# Mutations in an antibody Fv designed against a stress-response A/B barrel protein

Target, a stress-response A/B barrel domain-containing protein from Desulfovibrionaceae (possibly one domain of it): MLKHIVWWTLKDEAEGATGAENGRKMLEMLRGLEGRIPSLRSIDVSMEFLGSTTEPCQIILLSTHDDAEGLKAYAEHPEHMKCVEFIKKIVASRKAIDFIV

Starting Fv, numbered sequentially along each chain: VH: DVQLQESGPSLVKPSQTLSLTCSVTGDSVTSNRWSWIRKFPGNRLEYMGFVLISGRTYYNPSLKSRISITRDTSKNQYYLDLNSVTTEDTATYYCANKSGKYWGQGTLVTVSA VL: DIVLTQSPATLSVTPGNSVSLSCRASQSIYKYLHWYQQKSHESPRLLIKYTSILLSGIPSRFSGSGSGTDFTLSINSVETEDFGMYFCQQVLQLPLTFGGGTKLEIK

Computed backbone of the complex, before any changes:
Amino acid sequence: MLKHIVWWTLKDEAEGATGAENGRKMLEMLRGLEGRIPSLRSIDVSMEFLGSTTEPCQIILLSTHDDAEGLKAYAEHPEHMKCVEFIKKIVASRKAIDFIV
Amino acid sequence: DVQLQESGPSLVKPSQTLSLTCSVTGDSVTSNRWSWIRKFPGNRLEYMGFVLISGRTYYNPSLKSRISITRDTSKNQYYLDLNSVTTEDTATYYCANKSGKYWGQGTLVTVSA
Amino acid sequence: DIVLTQSPATLSVTPGNSVSLSCRASQSIYKYLHWYQQKSHESPRLLIKYTSILLSGIPSRFSGSGSGTDFTLSINSVETEDFGMYFCQQVLQLPLTFGGGTKLEIK
């Protein structure tokens, strides 16, 4: 099983909205992928962080996939690409970790 | 290894509810996505629906008003309920994980007066 | 719904010969197509995922190709255990759909 973790910081303003407003829209879009992409086993997305957090982060995603082929099928999926097109416009930074368990 | 087994009635009367159980071994019912798929006479396959790891469900629009898929964590089972059946619901019913790697043996359900 | 049309409906072959089975989609499904085998009195068995990726334990005589709307399952040097039904399934969008199947039978 493969775990995919991504975390972002957001622009203060973009697309006629604040970072907070764009973050909430991004959260809803990413959560909406659940059940719509066959290779996406599970997805968790959050904007709520504890004070122990050390990395600059405003939104985080954890997804699971069967394997690397499943991750690729998720990444290239048209529904995911719709999310990517919006995210590109509002994101200030992105980091990702992919690991096998 | 993951194993799935269907159980339930082989004969159901029209207008009744068809209820099937899938028993899961080798995995937790909450750790995977689980589907019901049926094969009609004449070899047509239909994907009926599935339950996600989160517990949310998807139902084929052709069945939406009649279908329910649920889980029982304590028994490690998931279920199909199909309401108001007709003879057109006669098929072999399979439980499977959503990826299609693990399938039950299938159970023939006949809908007849 | 995305409709998958498999052809031919029945394919008769002598063991040792090679065959190709066709699946055509009503709209582009990119490479989001799986192939299943189902022998008499058995459950479907996933052979190939995402057009061309063989599952572990599937013999190398099976291969898949295509993209967009046209897909092919090839069996090089058919063996007696290969006879049965073959189904394609699109895995791009809901509802997930299957082709009508191709019956591979001994000539």

All structures and binding outcomes described here were computed, and none came from experiment.

## Round 1

Light K31, in CDR-L1, had no stable target contact and was changed to Y. The variant came out ahead in the prediction and became the current lead. Y31 packed on target A73 and hydrogen-bonded to target E76, so its ring and hydroxyl probably gave an idle position a hold on this helix.

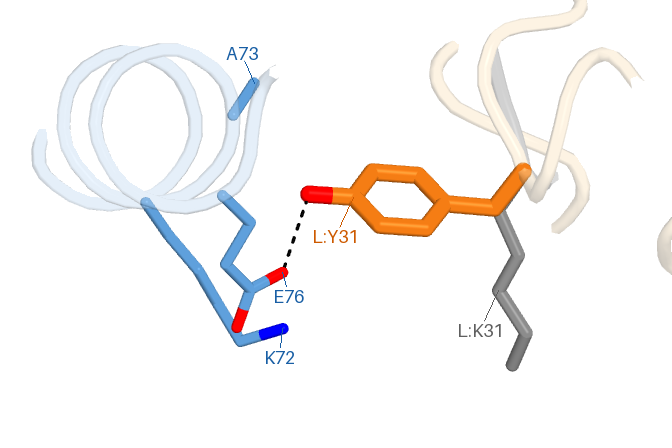
Light K to Y at position 31 near target K72, A73 and E76, with the old side chain gray, the new one orange and target residues blue. These views use one predicted model apiece and draw its polar contacts as dashes; the description keeps to bonds found in a majority of the models.

## Round 2

The light chain received Y to K at position 30 and L to F at position 96. Y30 had packed on target P78, while L96 had grazed target P38. Predicted binding was essentially unchanged, and the current lead was kept. K30 still packed on P78 and hydrogen-bonded to the target E76 backbone, F96 packed on P38, and heavy F50 settled against target G35. These added contacts brought no net benefit.

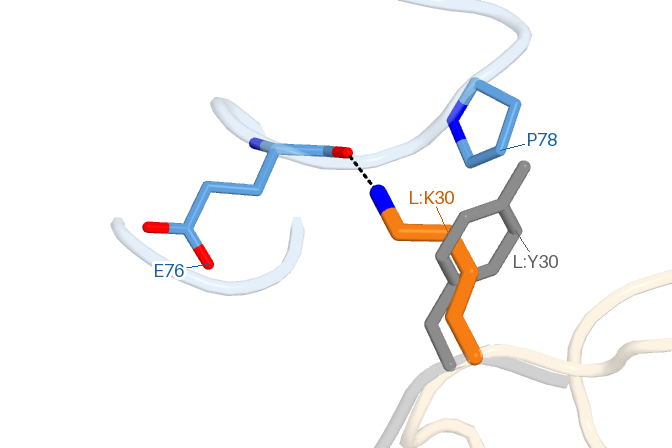
Light Y to K at position 30, with target E76 and P78.

## Round 3

Heavy CDR-H2 received F to A at position 50 and Y to F at position 58. F50 had only brushed target G35, and Y58 had no stable contact. The modelled interface improved, and both mutations entered the current lead. Neither new residue touched the target consistently, so the contacts did not explain the gain.

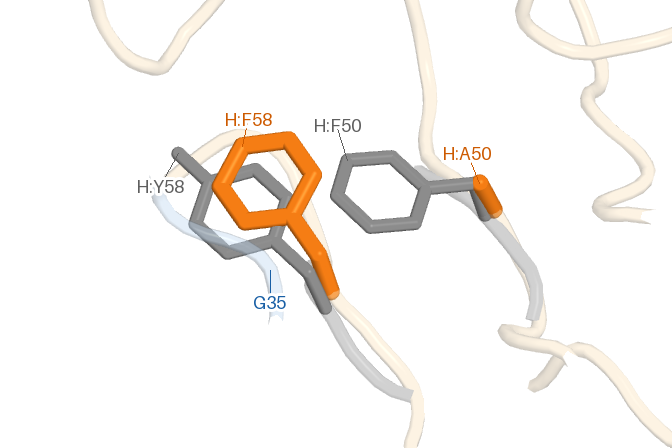
Heavy Y to F at position 58 and F to A at position 50, with target G35.

## Round 4

This round combined heavy R to N at position 33, light Y to N at position 32 and light L to T at position 92. R33 had hydrogen-bonded to the backbone of target P38 and L40 and packed on R41. Y32 had packed on target A73 and H77 and bonded to their backbone, while L92 had packed on target H77 and P78.

The variant underperformed in silico and was dropped. N33 bonded to the target R41 backbone, N32 scarcely reached A73, and T92 kept only the backbone bond that L92 had made to H77. Light L96 gained packing on P38, but the smaller polar side chains probably gave up too much contact.

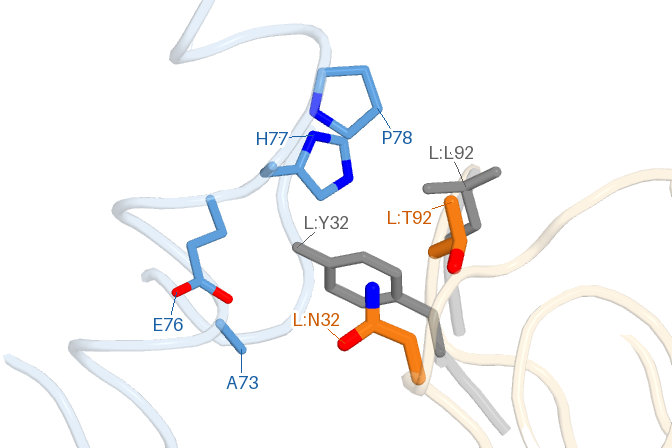
Light L to T at position 92 and Y to N at position 32, with target A73, E76, H77 and P78.

## Round 5

Light Y30, which packed on target P78, was changed to F. The prediction showed no appreciable difference, and the current lead stood. F30 packed on the same proline, suggesting that the hydroxyl contributed little here.

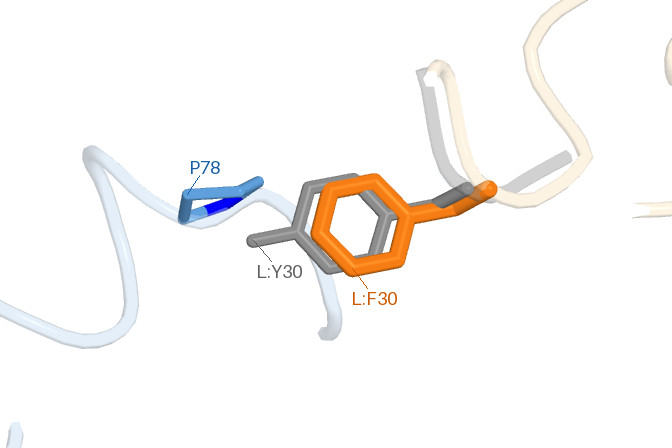
Light Y to F at position 30, with target P78.

## Round 6

The heavy chain received N to D at position 32 and L to V at position 52. N32 had lightly touched target R41, and L52 had packed on target E34. The pair was expected to enhance affinity and was carried forward. D32 formed a salt bridge with R41, while V52 preserved the E34 packing. Charge pairing was a plausible cause, although neither mutation was tested alone.

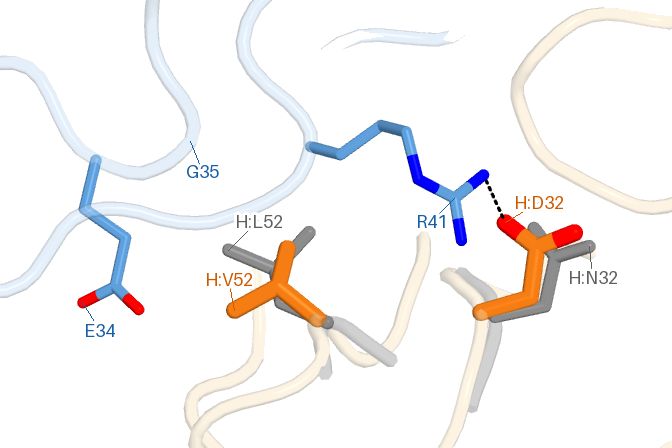
Heavy L to V at position 52 and N to D at position 32, with target E34, G35 and R41.

## Round 7

Light Y32, which packed on target A73 and H77 and hydrogen-bonded to their backbone, was changed to F. This gave a poorer predicted binder, which was not kept. F32 packed on A73, H77 and P78, and light Y31 gained packing on target E76, but the backbone bonds disappeared. Since only the hydroxyl was removed, those bonds probably mattered more than the added packing.

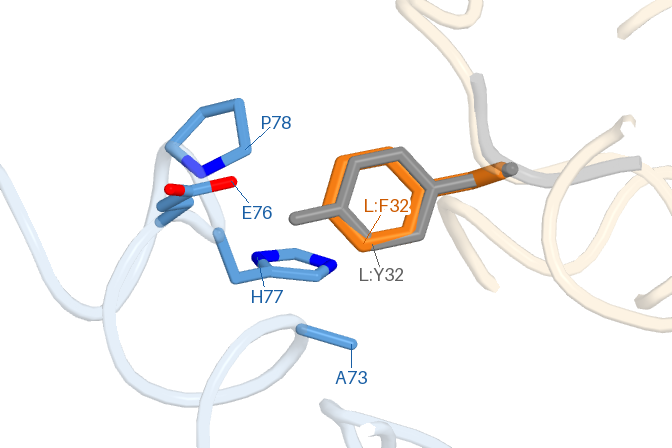
Light Y to F at position 32, with target A73, E76, H77 and P78.

## Round 8

Heavy K to L at position 98, in CDR-H3, accompanied light Y to P at position 32. K98 had grazed target G35, whereas Y32 had held target A73 and H77. The variant fell behind in the prediction and was discarded.

L98 just reached target P38, and P32 made no stable contact. Light V91 and L92 lost their packing on target P38 and P78, respectively. Light Y31 gained a bond to the A73 backbone and light Y50 packed on target E69 and G70, which apparently could not make up for the missing tyrosine.

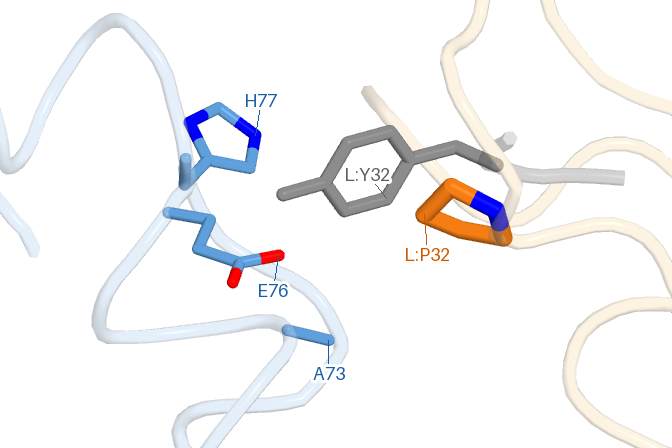
Light Y to P at position 32, with target A73, E76 and H77.

## Round 9

The mutations were heavy D to Y at position 32 and light Y to L at position 30. D32 had formed the salt bridge with target R41, and Y30 had packed on target P78. The modelled interface deteriorated sharply, so the current lead remained. Y32 of the heavy chain merely packed on R41, L30 kept the P78 contact, and heavy R33 added packing on target P38. Loss of the charge pair was the likelier cause, as light position 30 had tolerated other residues.

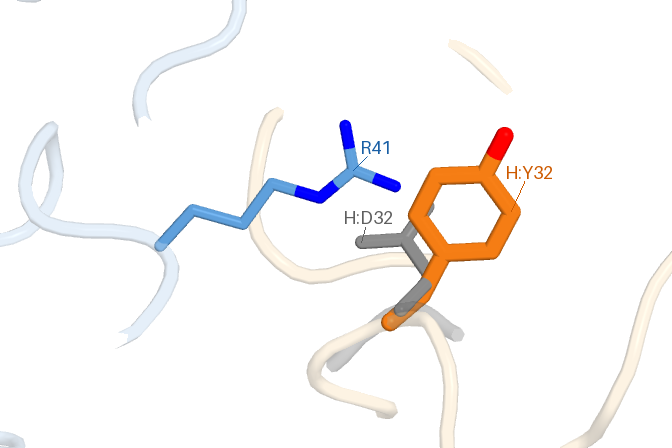
Heavy D to Y at position 32, with target R41.

## Round 10

Heavy S to P at position 31 was combined with light K to L at position 49 and V to Q at position 91. S31 had bonded through its backbone to target R41, framework K49 had formed a salt bridge with target D67, and V91 had packed on target P38.

The combination was expected to reduce affinity greatly and was set aside. P31 retained the backbone bond, but L49 lost touch with the target and Q91 barely met P38. Removing a charge pair and a nonpolar contact may both have hurt.

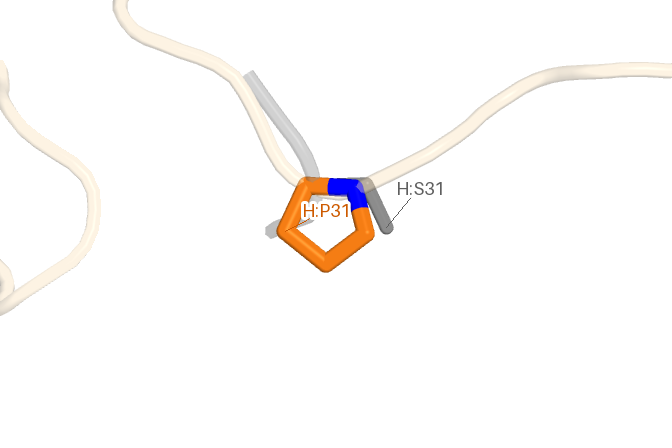
Heavy S to P at position 31, with no target residue near enough to be drawn.

## Round 11

Heavy R to P at position 56 was paired with light Y to F at position 32. R56 had formed a salt bridge with target E34, and Y32 had bonded to the backbone of target A73 and H77. The variant underperformed badly in silico and was dropped. No reliable binding pose emerged. F32 had already been unfavorable alone, and proline may have compounded this by removing the charge and constraining CDR-H2.

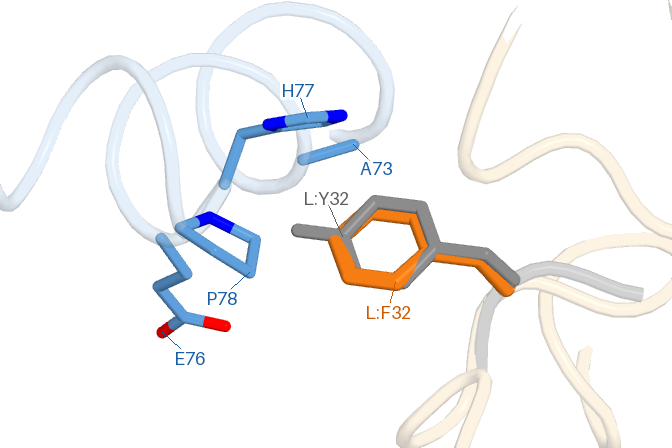
Light Y to F at position 32, with target A73, E76, H77 and P78.

## Round 12

Heavy F58, which by now packed on target E34 and G35, was changed to S. The result was a poorer predicted binder, and F58 was retained. S58 only skimmed G35, probably because serine was too small to cover the loop as the ring had.

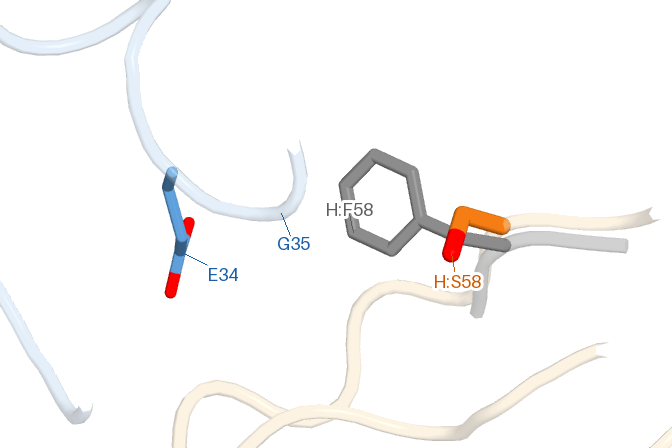
Heavy F to S at position 58, with target E34 and G35.

## Round 13

This round introduced heavy V to R at position 52, with light K to N at position 49 and Y to V at position 50. V52 had packed on target E34, K49 had paired with target D67, and Y50 had packed on target A73. The variant came out far behind in the prediction and was not kept. Its pose was too uncertain to assign contacts. Crowding by arginine, the lost charge or the missing ring could each have contributed.

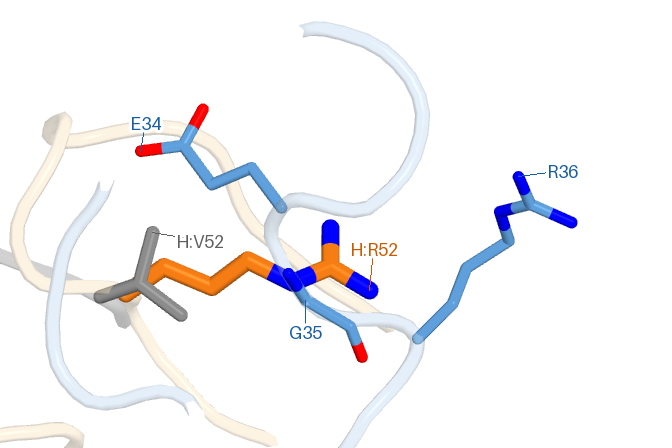
Heavy V to R at position 52, with the variant laid onto the earlier design's pose beside target E34, G35 and R36.

## Round 14

The mutations were heavy A to F at position 50, heavy K to L at position 98 and light Y to I at position 30. A50 had no stable contact, K98 had grazed target G35, and Y30 had packed on target P78. The variant outperformed the current lead in silico and replaced it.

F50 packed on G35, L98 on target P38 and I30 on P78. Heavy I53 lost its packing on target S42, and heavy R33 lay close to the like charge of target R41. Better nonpolar coverage of the loop may have outweighed these costs. No single mutation could be credited, since F50 had been removed in an earlier gain and L98 had appeared in an earlier loss.

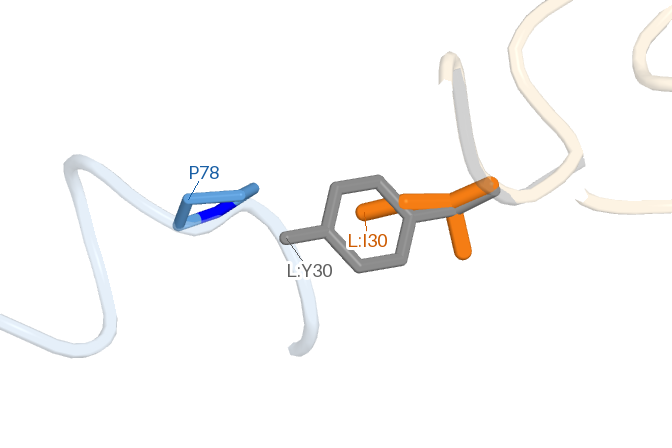
Light Y to I at position 30, with target P78.

## Round 15

Heavy S to T at position 54 accompanied light Y to A at position 32 and L to F at position 94. S54 had hydrogen-bonded to target E34, Y32 had held target A73 and H77, and L94 had brushed target G35. The modelled interface deteriorated markedly, and the current lead was kept.

T54 both bonded to and packed on E34, and F94 packed on target G35, R36 and P38. Light Y31 and Y50 added packing on target E76 and E69, and heavy R33 no longer sat close to the target R41 charge. However, A32 made no stable contact and light L92 lost target P78. The missing tyrosine probably outweighed the gains.

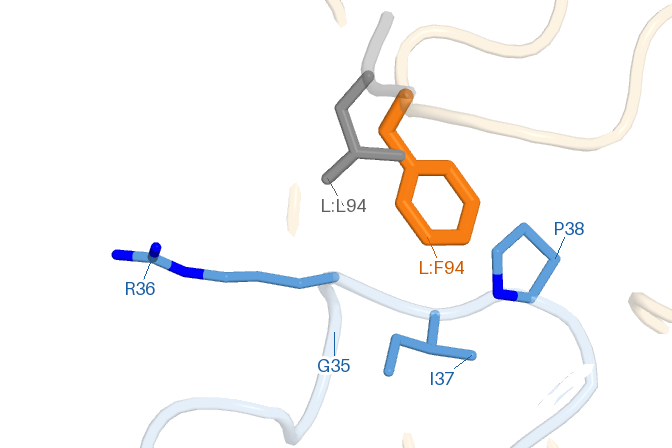
Light L to F at position 94, with target G35, R36, I37 and P38.

## Final design and what the target favors

The best design came from round 14: VH: DVQLQESGPSLVKPSQTLSLTCSVTGDSVTSDRWSWIRKFPGNRLEYMGFVVISGRTFYNPSLKSRISITRDTSKNQYYLDLNSVTTEDTATYYCANLSGKYWGQGTLVTVSA VL: DIVLTQSPATLSVTPGNSVSLSCRASQSIIYYLHWYQQKSHESPRLLIKYTSILLSGIPSRFSGSGSGTDFTLSINSVETEDFGMYFCQQVLQLPLTFGGGTKLEIK

It was a far better predicted binder than the starting Fv, with a confidently modelled interface. It differed at heavy D32, V52, F58 and L98 and at light I30 and Y31.

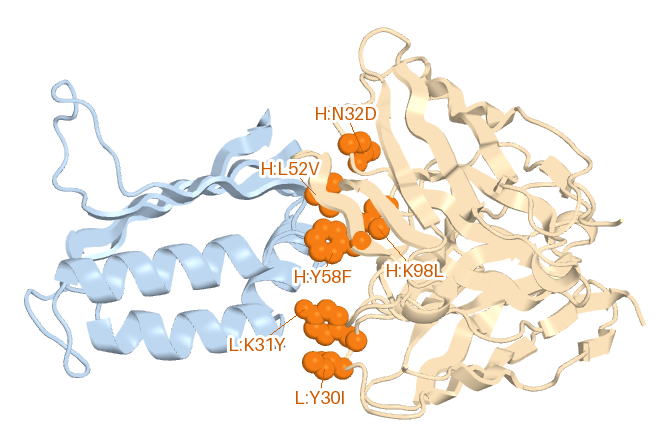
The final complex, with the target pale blue, the binder pale orange and side chains that differ from the start as orange spheres.

The predictions favor tyrosine at light positions 31 and 32, where rings pack around target A73 and hydroxyls bond to E76 and the nearby backbone. They also favor a ring at heavy 58, over target E34 and G35. Single mutations support these three choices.

Combined mutations suggest keeping the charge pairs of heavy D32 with target R41, heavy R56 with target E34 and light K49 with target D67, along with the backbone bonds made by heavy R33. Nonpolar side chains at heavy 98 and light 92 appear to suit target P38 and P78, respectively, while light 30 tolerates varied residues that still pack on P78. The predictions argue against replacing light Y32, shrinking heavy F58 to serine or giving up a salt bridge, even when contacts are gained elsewhere.